Client: My target is a putative pre-16S rRNA nuclease from Candidatus Falkowbacteria, possibly just one domain: MNYLGIDWGQSKIGFALGTSEMKISSPILILSYKNLSELAKSIQKLIDDEKIDELIIGQPKTLAGEENLHKNFEEFLNWIKQFGKLVHLEDERMSTKYAESMKKEFKGYKKVGDDDIAAAAILQSYFERL

My starting nanobody, numbered sequentially rather than by an antibody scheme, is: QVQLVESGGGLVQAGGSLRLSCAASGATISDYGMTWFRQAPGKEREFVAAVNADGSSTTYLPSVKGRFTISRDNAKNTVYLQMSSLKPEDTAVYYCGGSLADIIRSERYAQYWGQGTQVTVSS

The two are predicted to dock like this:
């Protein structure tokens, strides 16, 4: 089975790819957007080209004062269903070892390309629980 | 139809510098994330550096970070790779790719490619 790992953000979405046979995730790309409708063609093409069976989406942390983040994430979840793939949510708080290994390759808080690396950590955490 | 032409490669001594250019025609690069890849003899093509369409985000292969700088000049429809502190292991053919994605890490997601320019770093 072919899996697409997804790290949702309010202005960028990171993507990773992996298979149930190999159980190894790889970061592949990042898309920027102002509204989700901009991404529909790109996401549909990615799903079709990579023959994606399931989506593994990281569930962002919910902290006090971040109620808008939760609402916007729920909107994204409802929107992504249009692509007709089974969605599995992965708790980002549980993917510490892989994410920390990848983060050591980049400087502290000024990181470039983190969104697709985060997607790879999300997908790798899912594979480790299978 | 978009065409990409790389230039600026050549022979340089270790520790030296080169500036690669990727000139686009047939479309404006302002619509594309732009990426440099390289391929050493007998190796697979590897990601080097990327810049998103508006230039606000860049990412680098860890082994070149701090030595290489990607930049874009949308008025000249050109992307650059400034390479400094060059090492023999940087010897490769360097390719420029264009993608509608903000950042790509694999050549398979580029929509357009150039022919490549050779960089040879002697010790």
């Amino acid at each position: 089975m072919n899996y697409l790992g997804i790290d949702w953000g309010q202005s960028k979405i990171g993507f990773a790819l992996g298979t149930s046979e190999m159980k190894i995730s790889s970061p592949i790309l990042i898309l920027s957007y102002k509204n989700l409708s901009e991404l529909a063609k790109s996401i549909q093409k990615l799903i079709d080209d990579e023959k994606i069976d399931e989506l593994i989406i990281g569930q962002p942390k919910t902290l006090a004062g971040e109620e808008n983040l939760h609402k916007n994430f729920e909107e994204f979840l409802n929107w992504i269903k249009q692509f007709g793939k089974l969605v599995h949510l992965e708790d980002e708080r549980m993917s510490t070892k892989y994410a920390e290994s990848m983060k050591k390759e980049f400087k502290g808080y000024k990181k470039v390309g983190d969104d697709d690396i985060a997607a790879a950590a999300i997908l790798q955490s899912y594979f480790e629980r299978l | 139809q978009v065409q990409l032409v790389e230039s600026g490669g050549g022979l340089v001594q270790a520790g030296g510098s080169l500036r690669l250019s990727c000139a686009a025609s047939g479309a404006t690069i302002s619509d594309y994330g732009m990426t440099w890849f390289r391929q050493a003899p007998g190796k697979e093509r590897e990601f080097v550096a990327a810049v998103n369409a508006d230039g606000s985000s860049t990412t680098y292969l860890p082994s070149v970070k701090g030595r290489f700088t990607i930049s874009r000049d949308n008025a000249k429809n050109t992307v650059y790779l400034q390479m400094s502190s060059l090492k023999p292991e940087d010897t490769a053919v360097y390719y420029c790719g264009g993608s509608l994605a903000d950042i790509i890490r694999s050549e398979r997601y580029a929509q357009y490619w150039g022919q490549g320019t050779q960089v040879t770093v002697s010790s």

How does it sit?

Consultant: Every structure and binding outcome here is computed, not measured. The binder's CDR3 lies along a target strand, with D102 and I103 making backbone hydrogen bonds to target I30, and R105 to target I28. Binder R105 also forms a salt bridge with target D116, while binder R108 and Y109 meet E50 on a target helix.

Client: Binder Y109 rests against target I28, L29, L46 and E50, and hydrogen-bonds to E50. How does Y109W change binding?

Consultant: It sharply erodes predicted binding, leaving no reliable placement. Tryptophan is bulkier and lacks the hydroxyl, so it may fit this spot between strand and helix poorly.

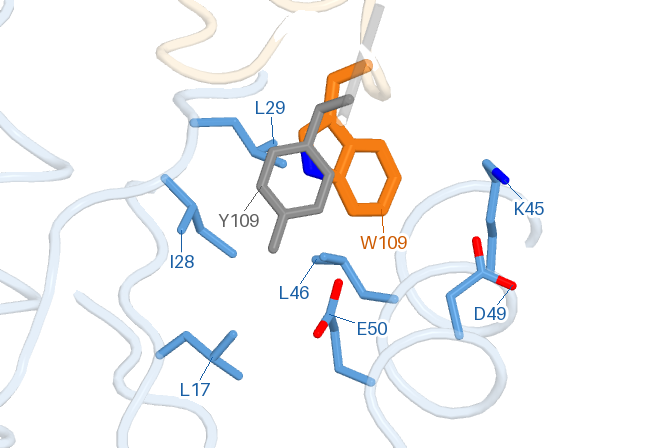
Y109W near target I28, L29, L46 and E50, with the old side chain gray, the new one orange and target residues blue. These views use one predicted model apiece and draw its polar contacts as dashes; the description keeps to bonds found in a majority of the models.

Client: Binder I103 touches target I30 and pairs with its backbone. Does I103V make a better binder?

Consultant: No, it's predicted to be no different, so isoleucine stays. Valine keeps both interactions, probably because backbone pairing doesn't need the missing methyl. Elsewhere, binder T59 gains contact with the target's own Y109, while binder R105 loses target I117.

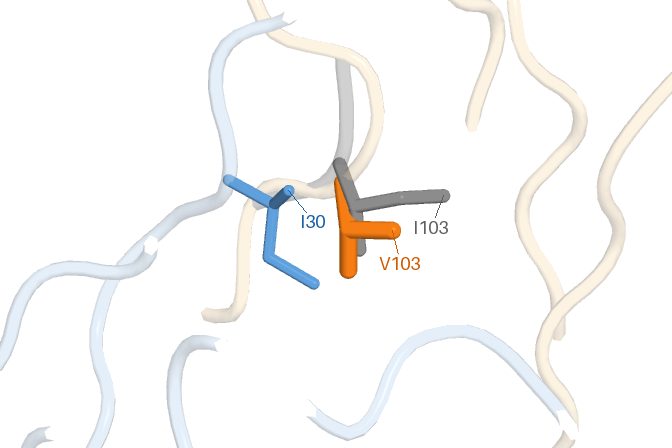
I103V beside target I30.

Client: Binder T58 has no lasting contact, I103 pairs with target I30, I104 grazes target I28 and L29, and Y109 spans strand and helix. With T58S/I103L/I104M/Y109R, which way would binding move?

Consultant: Steeply downward, most likely, with no dependable pose. Losing the tyrosine ring is a plausible cause, but this mutant can't separate its substitutions.

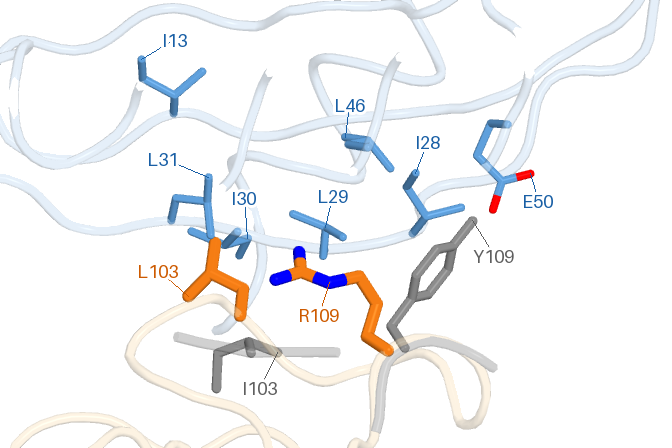
Y109R and I103L overlaid on the earlier pose, near target I28, L29, I30 and E50.

Client: Binder D102 contacts target I30, L31 and S32, hydrogen-bonding to I30 and S32, and R108 pairs with target E50. Is D102N/R108G a stronger or weaker candidate?

Consultant: Much weaker, the prediction suggests, and its position is unresolved. Both charges disappear and glycine cannot bridge to E50, so either substitution could be responsible.

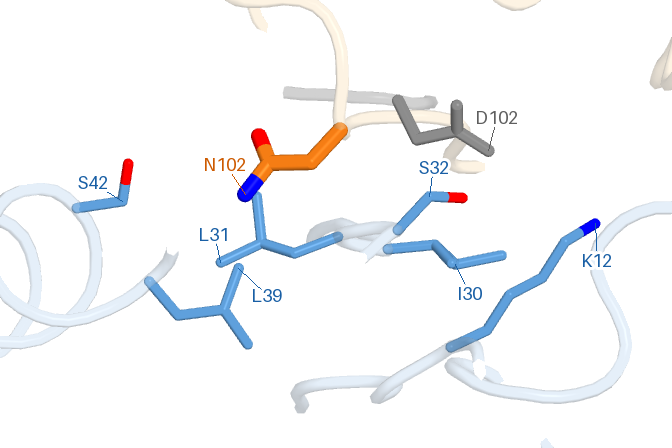
D102N overlaid on the earlier pose, near target K12, I30, L31 and S32.

Client: Binder R105 lies against target P27, I28 and I117, besides bridging to D116. Suppose R105G were introduced?

Consultant: Binding would probably weaken greatly, and no convincing complex emerges. Glycine gives up both the long packing surface and the positive charge, and may loosen the backbone that pairs with target I28.

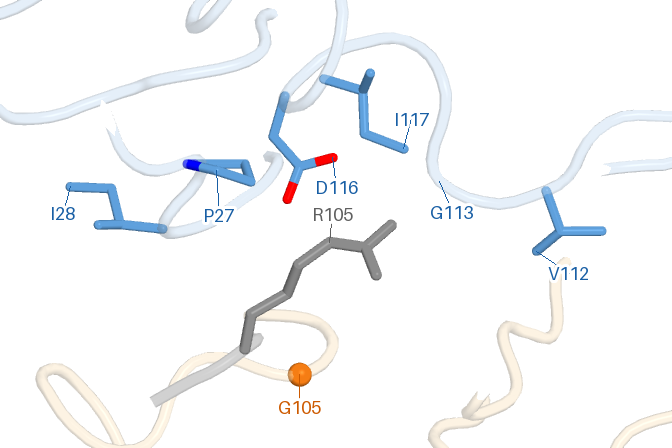
R105G overlaid on the earlier pose, near target P27, I28, D116 and I117.

Client: Back at binder I103, against target I30, what does I103L alone do?

Consultant: It boosts predicted binding, giving the best design so far. Leucine keeps the same I30 interactions. Binder T59 and R105 gain contacts with target Y109, the latter a hydrogen bond, and binder K65 meets target G108. Leucine's different branching may let the nanobody settle differently, though its own contacts don't explain the gain.

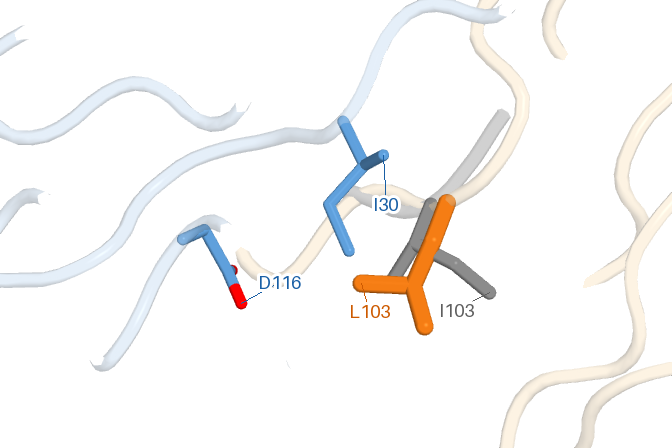
I103L with target I30 and D116.

Client: Binder L100 has no regular target partner. Does adding L100D improve the binder?

Consultant: No, predicted binding is about the same, and it isn't kept. Aspartate also stays clear of the target, which may explain why the charge is tolerated. Binder R105 loses its hydrogen bond to target Y109.

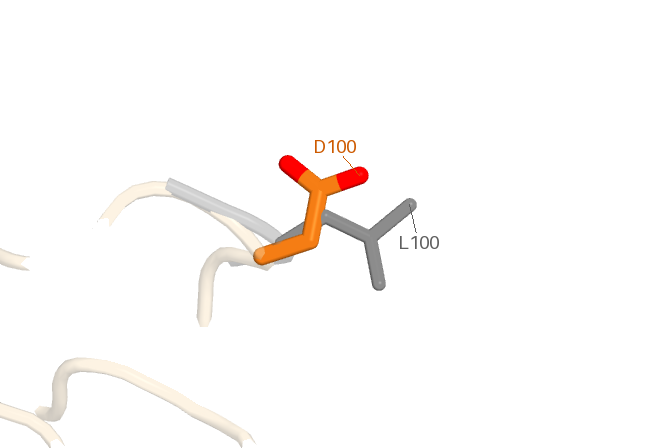
L100D, with no target residue close enough to draw.

Client: Binder D102 now also bridges to target K12. I104 skims the strand, while R108 and Y109 bond to target E50. Where would D102E/I104V/R108G/Y109F take binding?

Consultant: Far downward, most likely, without a trustworthy pose. Glycine and phenylalanine remove both polar links to E50, a reasonable suspect, though no substitution is isolated.

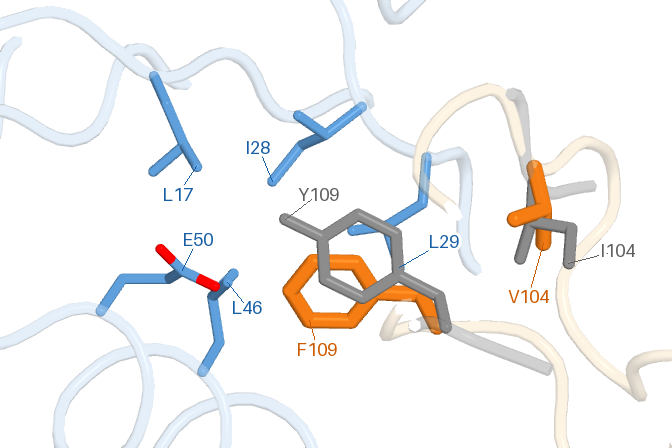
Y109F and I104V near target I28, L29, L46 and E50.

Client: Binder S57 brushes target K12, T59 touches target Y109, A101 brushes target I30 and L31, and R105 links the strand to target D116. Is S57Y/T59H/A101V/R105L stronger or weaker?

Consultant: Far weaker, it seems, as the prediction can't settle on a placement. Leucine cannot form the D116 salt bridge, but the other, enlarged side chains might also crowd the interface.

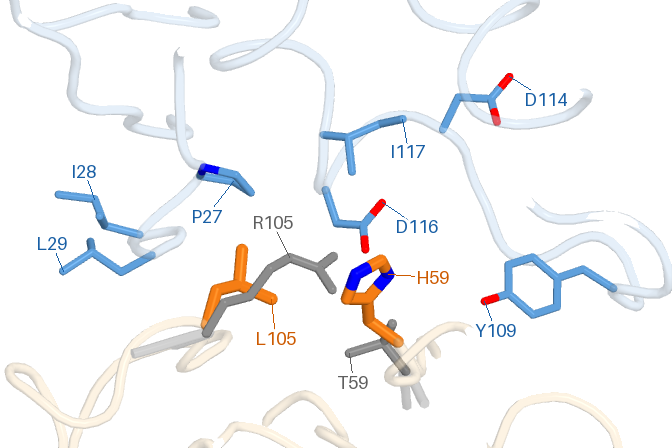
R105L and T59H near target P27, I28, Y109, D114 and D116.

Client: Binder A101 only grazes target I30 and L31, as I104 does target I28 and L29. What would happen with A101L/I104W?

Consultant: Binding would probably drop steeply, and no credible arrangement appears. Light contact needn't mean spare room: extra bulk at either position could disturb the loop's backbone pairing.

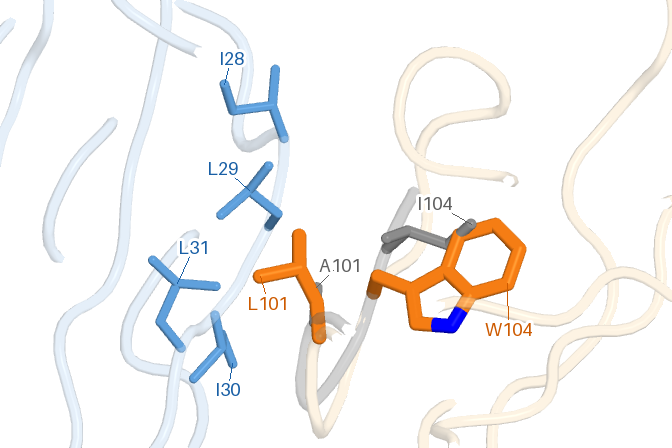
A101L and I104W overlaid on the earlier pose, along target I28 through L31.

Client: Binder A101 and S106 skim the strand, D102 holds target K12, I30 and S32, and Y109 reaches target E50. How does A101L/D102S/S106G/Y109R affect binding?

Consultant: It severely erodes predicted binding, leaving the pose uncertain. The K12 salt bridge and the tyrosine ring both go, and glycine may slacken the loop. Their shares can't be separated.

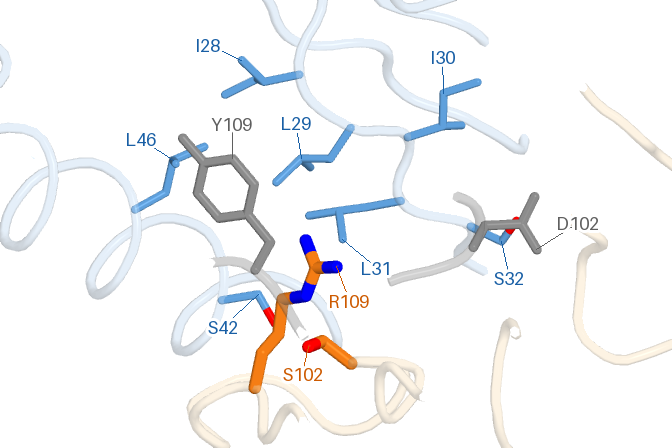
Y109R and D102S overlaid on the earlier pose, near target I28 through S32 and L46.

Client: Binder L100 is off the interface, while D102 bonds to target K12, I30 and S32. Does L100D/D102Y make a better binder?

Consultant: Yes, in the prediction, and it becomes the best design so far, retaining I103L. Binder D100 still has no partner. Y102 trades the salt bridge and S32 hydrogen bond for packing against target K12, I30, L31 and S32, keeping the I30 backbone bond. Binder S106 now touches target I28 and pairs with its backbone, while the contacts with target G108 and Y109 disappear. Since L100D alone changes little, the broad tyrosine ring probably drives the gain.

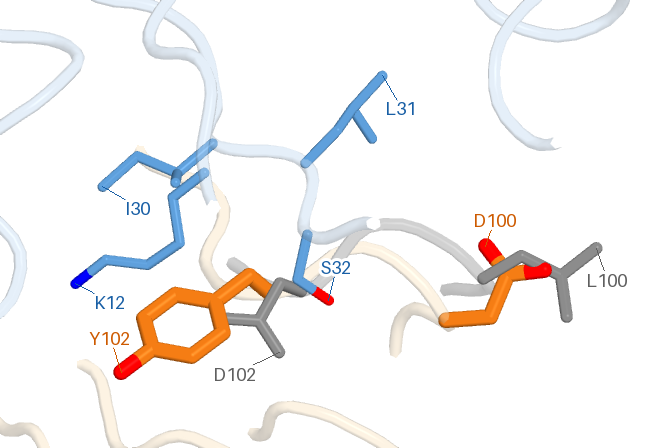
D102Y and L100D, with target K12, I30, L31 and S32.

Client: Binder T58 makes no stable contact, Y102 covers that K12 patch, and R108 and Y109 hold target E50. Which way does T58S/Y102I/R108K/Y109I move binding?

Consultant: Sharply downward, most likely, with no well-defined complex. Lysine keeps the charge, but both aromatic rings go, which may cost packing at each end of the site. The individual effects are unknown.

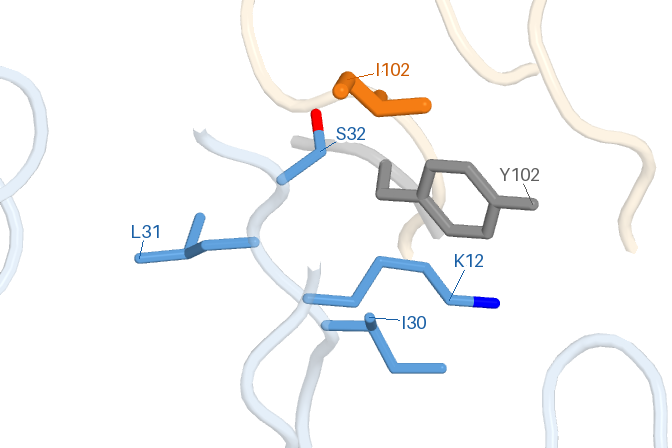
Y102I overlaid on the earlier pose, near target K12, I30, L31 and S32.

Client: Binder S99 has no consistent target contact. Is S99G a stronger or weaker candidate?

Consultant: Weaker, according to the prediction, so it isn't adopted. Glycine makes no contact either, so the interface offers no explanation. Any effect on loop shape may depend on the surrounding residues.

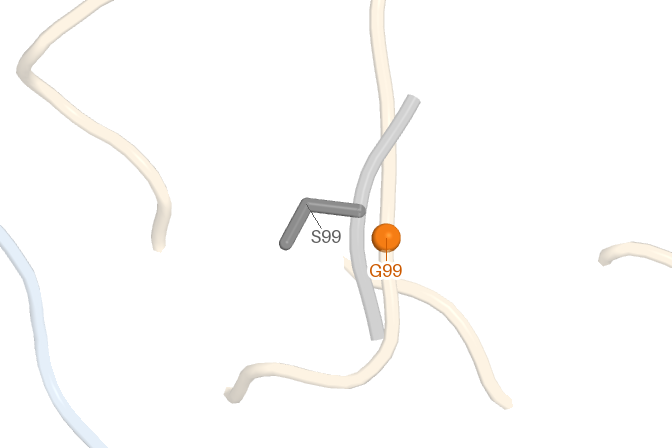
S99G, with no target residue within drawing range.

Client: Binder S106 pairs with target I28, and Y109 touches target I28, L29 and L46 while bonding to E50. Suppose we introduce S106W/Y109L?

Consultant: Binding would probably weaken drastically, and the placement becomes unreliable. Tryptophan may crowd the strand, while leucine can't hydrogen-bond to E50 through its side chain. Either might suffice.

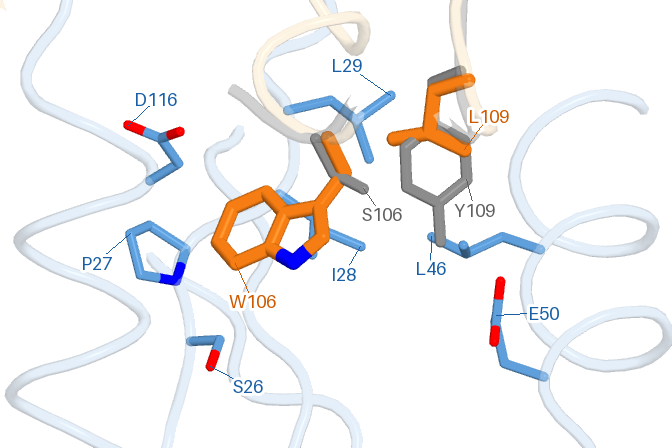
S106W and Y109L overlaid on the earlier pose, near target P27, I28, L29, L46 and E50.

Client: Binder R105 still contacts target P27, I28, D116 and I117. What does R105K do?

Consultant: It heavily erodes predicted binding, with no clear pose. Positive charge alone seems insufficient. Given that glycine also fares badly, the site probably needs arginine's reach and flat, hydrogen-bonding guanidinium group.

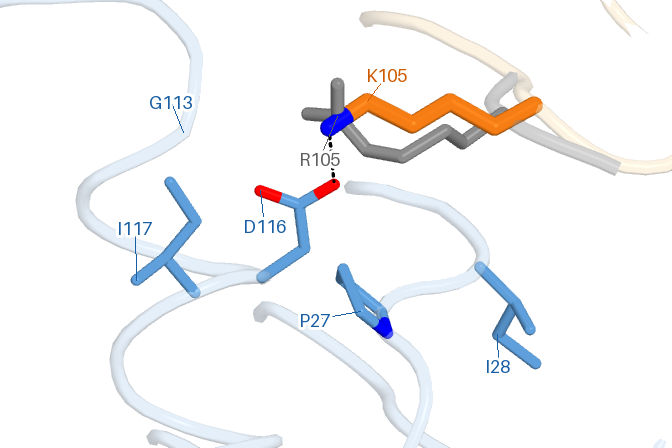
R105K near target P27, I28, D116 and I117.

Client: Binder S57 now lacks a steady partner, and Y102 lies over target K12 and I30 through S32. Does S57T/Y102I improve things?

Consultant: No, it's predicted to be far worse, with no secure placement. Isoleucine may cover this patch less well than a flat ring, though S57T could contribute.

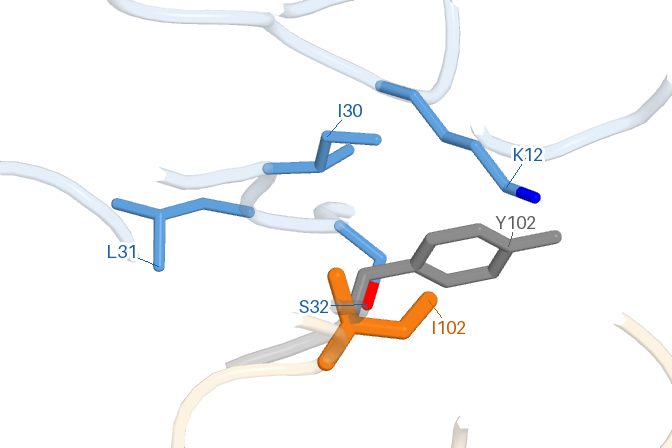
Y102I near target K12, I30, L31 and S32.

Client: Binder G33, S99 and Q111 have no regular contacts, and L103 pairs with target I30. Where would G33A/S99G/L103I/Q111K move binding?

Consultant: Upward, most likely, making this the best design so far. Binder A33, G99 and K111 stay off the target, and I103 keeps the I30 interactions. Binder R105 adds packing against target D116, while Y109 gains it against target E50 and loses target L46. S99G alone is unfavorable, and leucine beats isoleucine in the starting design, so context seems to matter, perhaps through loop shape. No single substitution can take the credit.

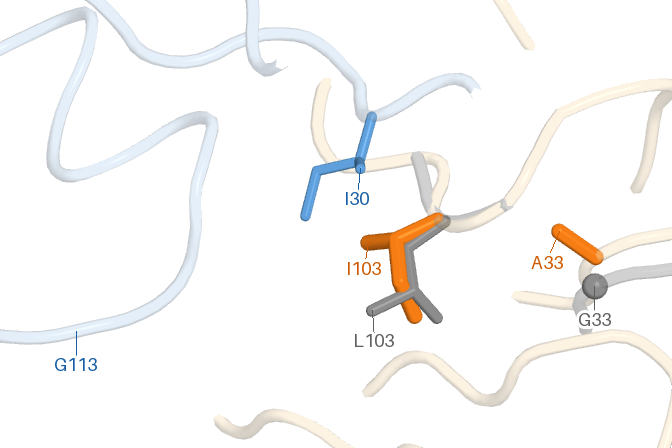
L103I and G33A with target I30 and G113.

Client: Which design is best overall?

Consultant: That mutant, which carries G33A/S99G/L100D/D102Y/Q111K relative to the start. Its modelled interface is confident and its predicted binding far better: QVQLVESGGGLVQAGGSLRLSCAASGATISDYAMTWFRQAPGKEREFVAAVNADGSSTTYLPSVKGRFTISRDNAKNTVYLQMSSLKPEDTAVYYCGGGDAYIIRSERYAKYWGQGTQVTVSS

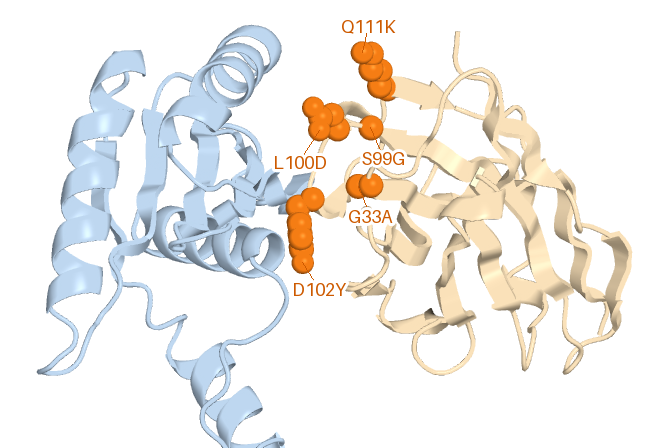
The final complex, target pale blue and binder pale orange, with side chains that differ from the start as orange spheres.

Client: What does this target want from a binder?

Consultant: The predictions favor a CDR3 whose backbone pairs with the target strand, binder 102 and 103 with I30, and binder 105 and 106 with I28. They favor tyrosine at 102, covering target K12 and I30 through S32, and a branched hydrophobic residue at 103, the best choice depending on context. Arginine at 105 lies across target P27, I28 and I117 and bridges to D116. In the final model it also bridges to target D114, which binder T59 hydrogen-bonds to. Tyrosine at 109 packs against target I28 and L29 and shares E50 with binder R108.

The clearest things to avoid are replacing binder R105, even with lysine, and putting tryptophan at 109. Other replacements at 108 or 109, isoleucine at 102, and extra bulk at 101, 104 or 106 also look unfavorable, though that evidence comes only from combined substitutions.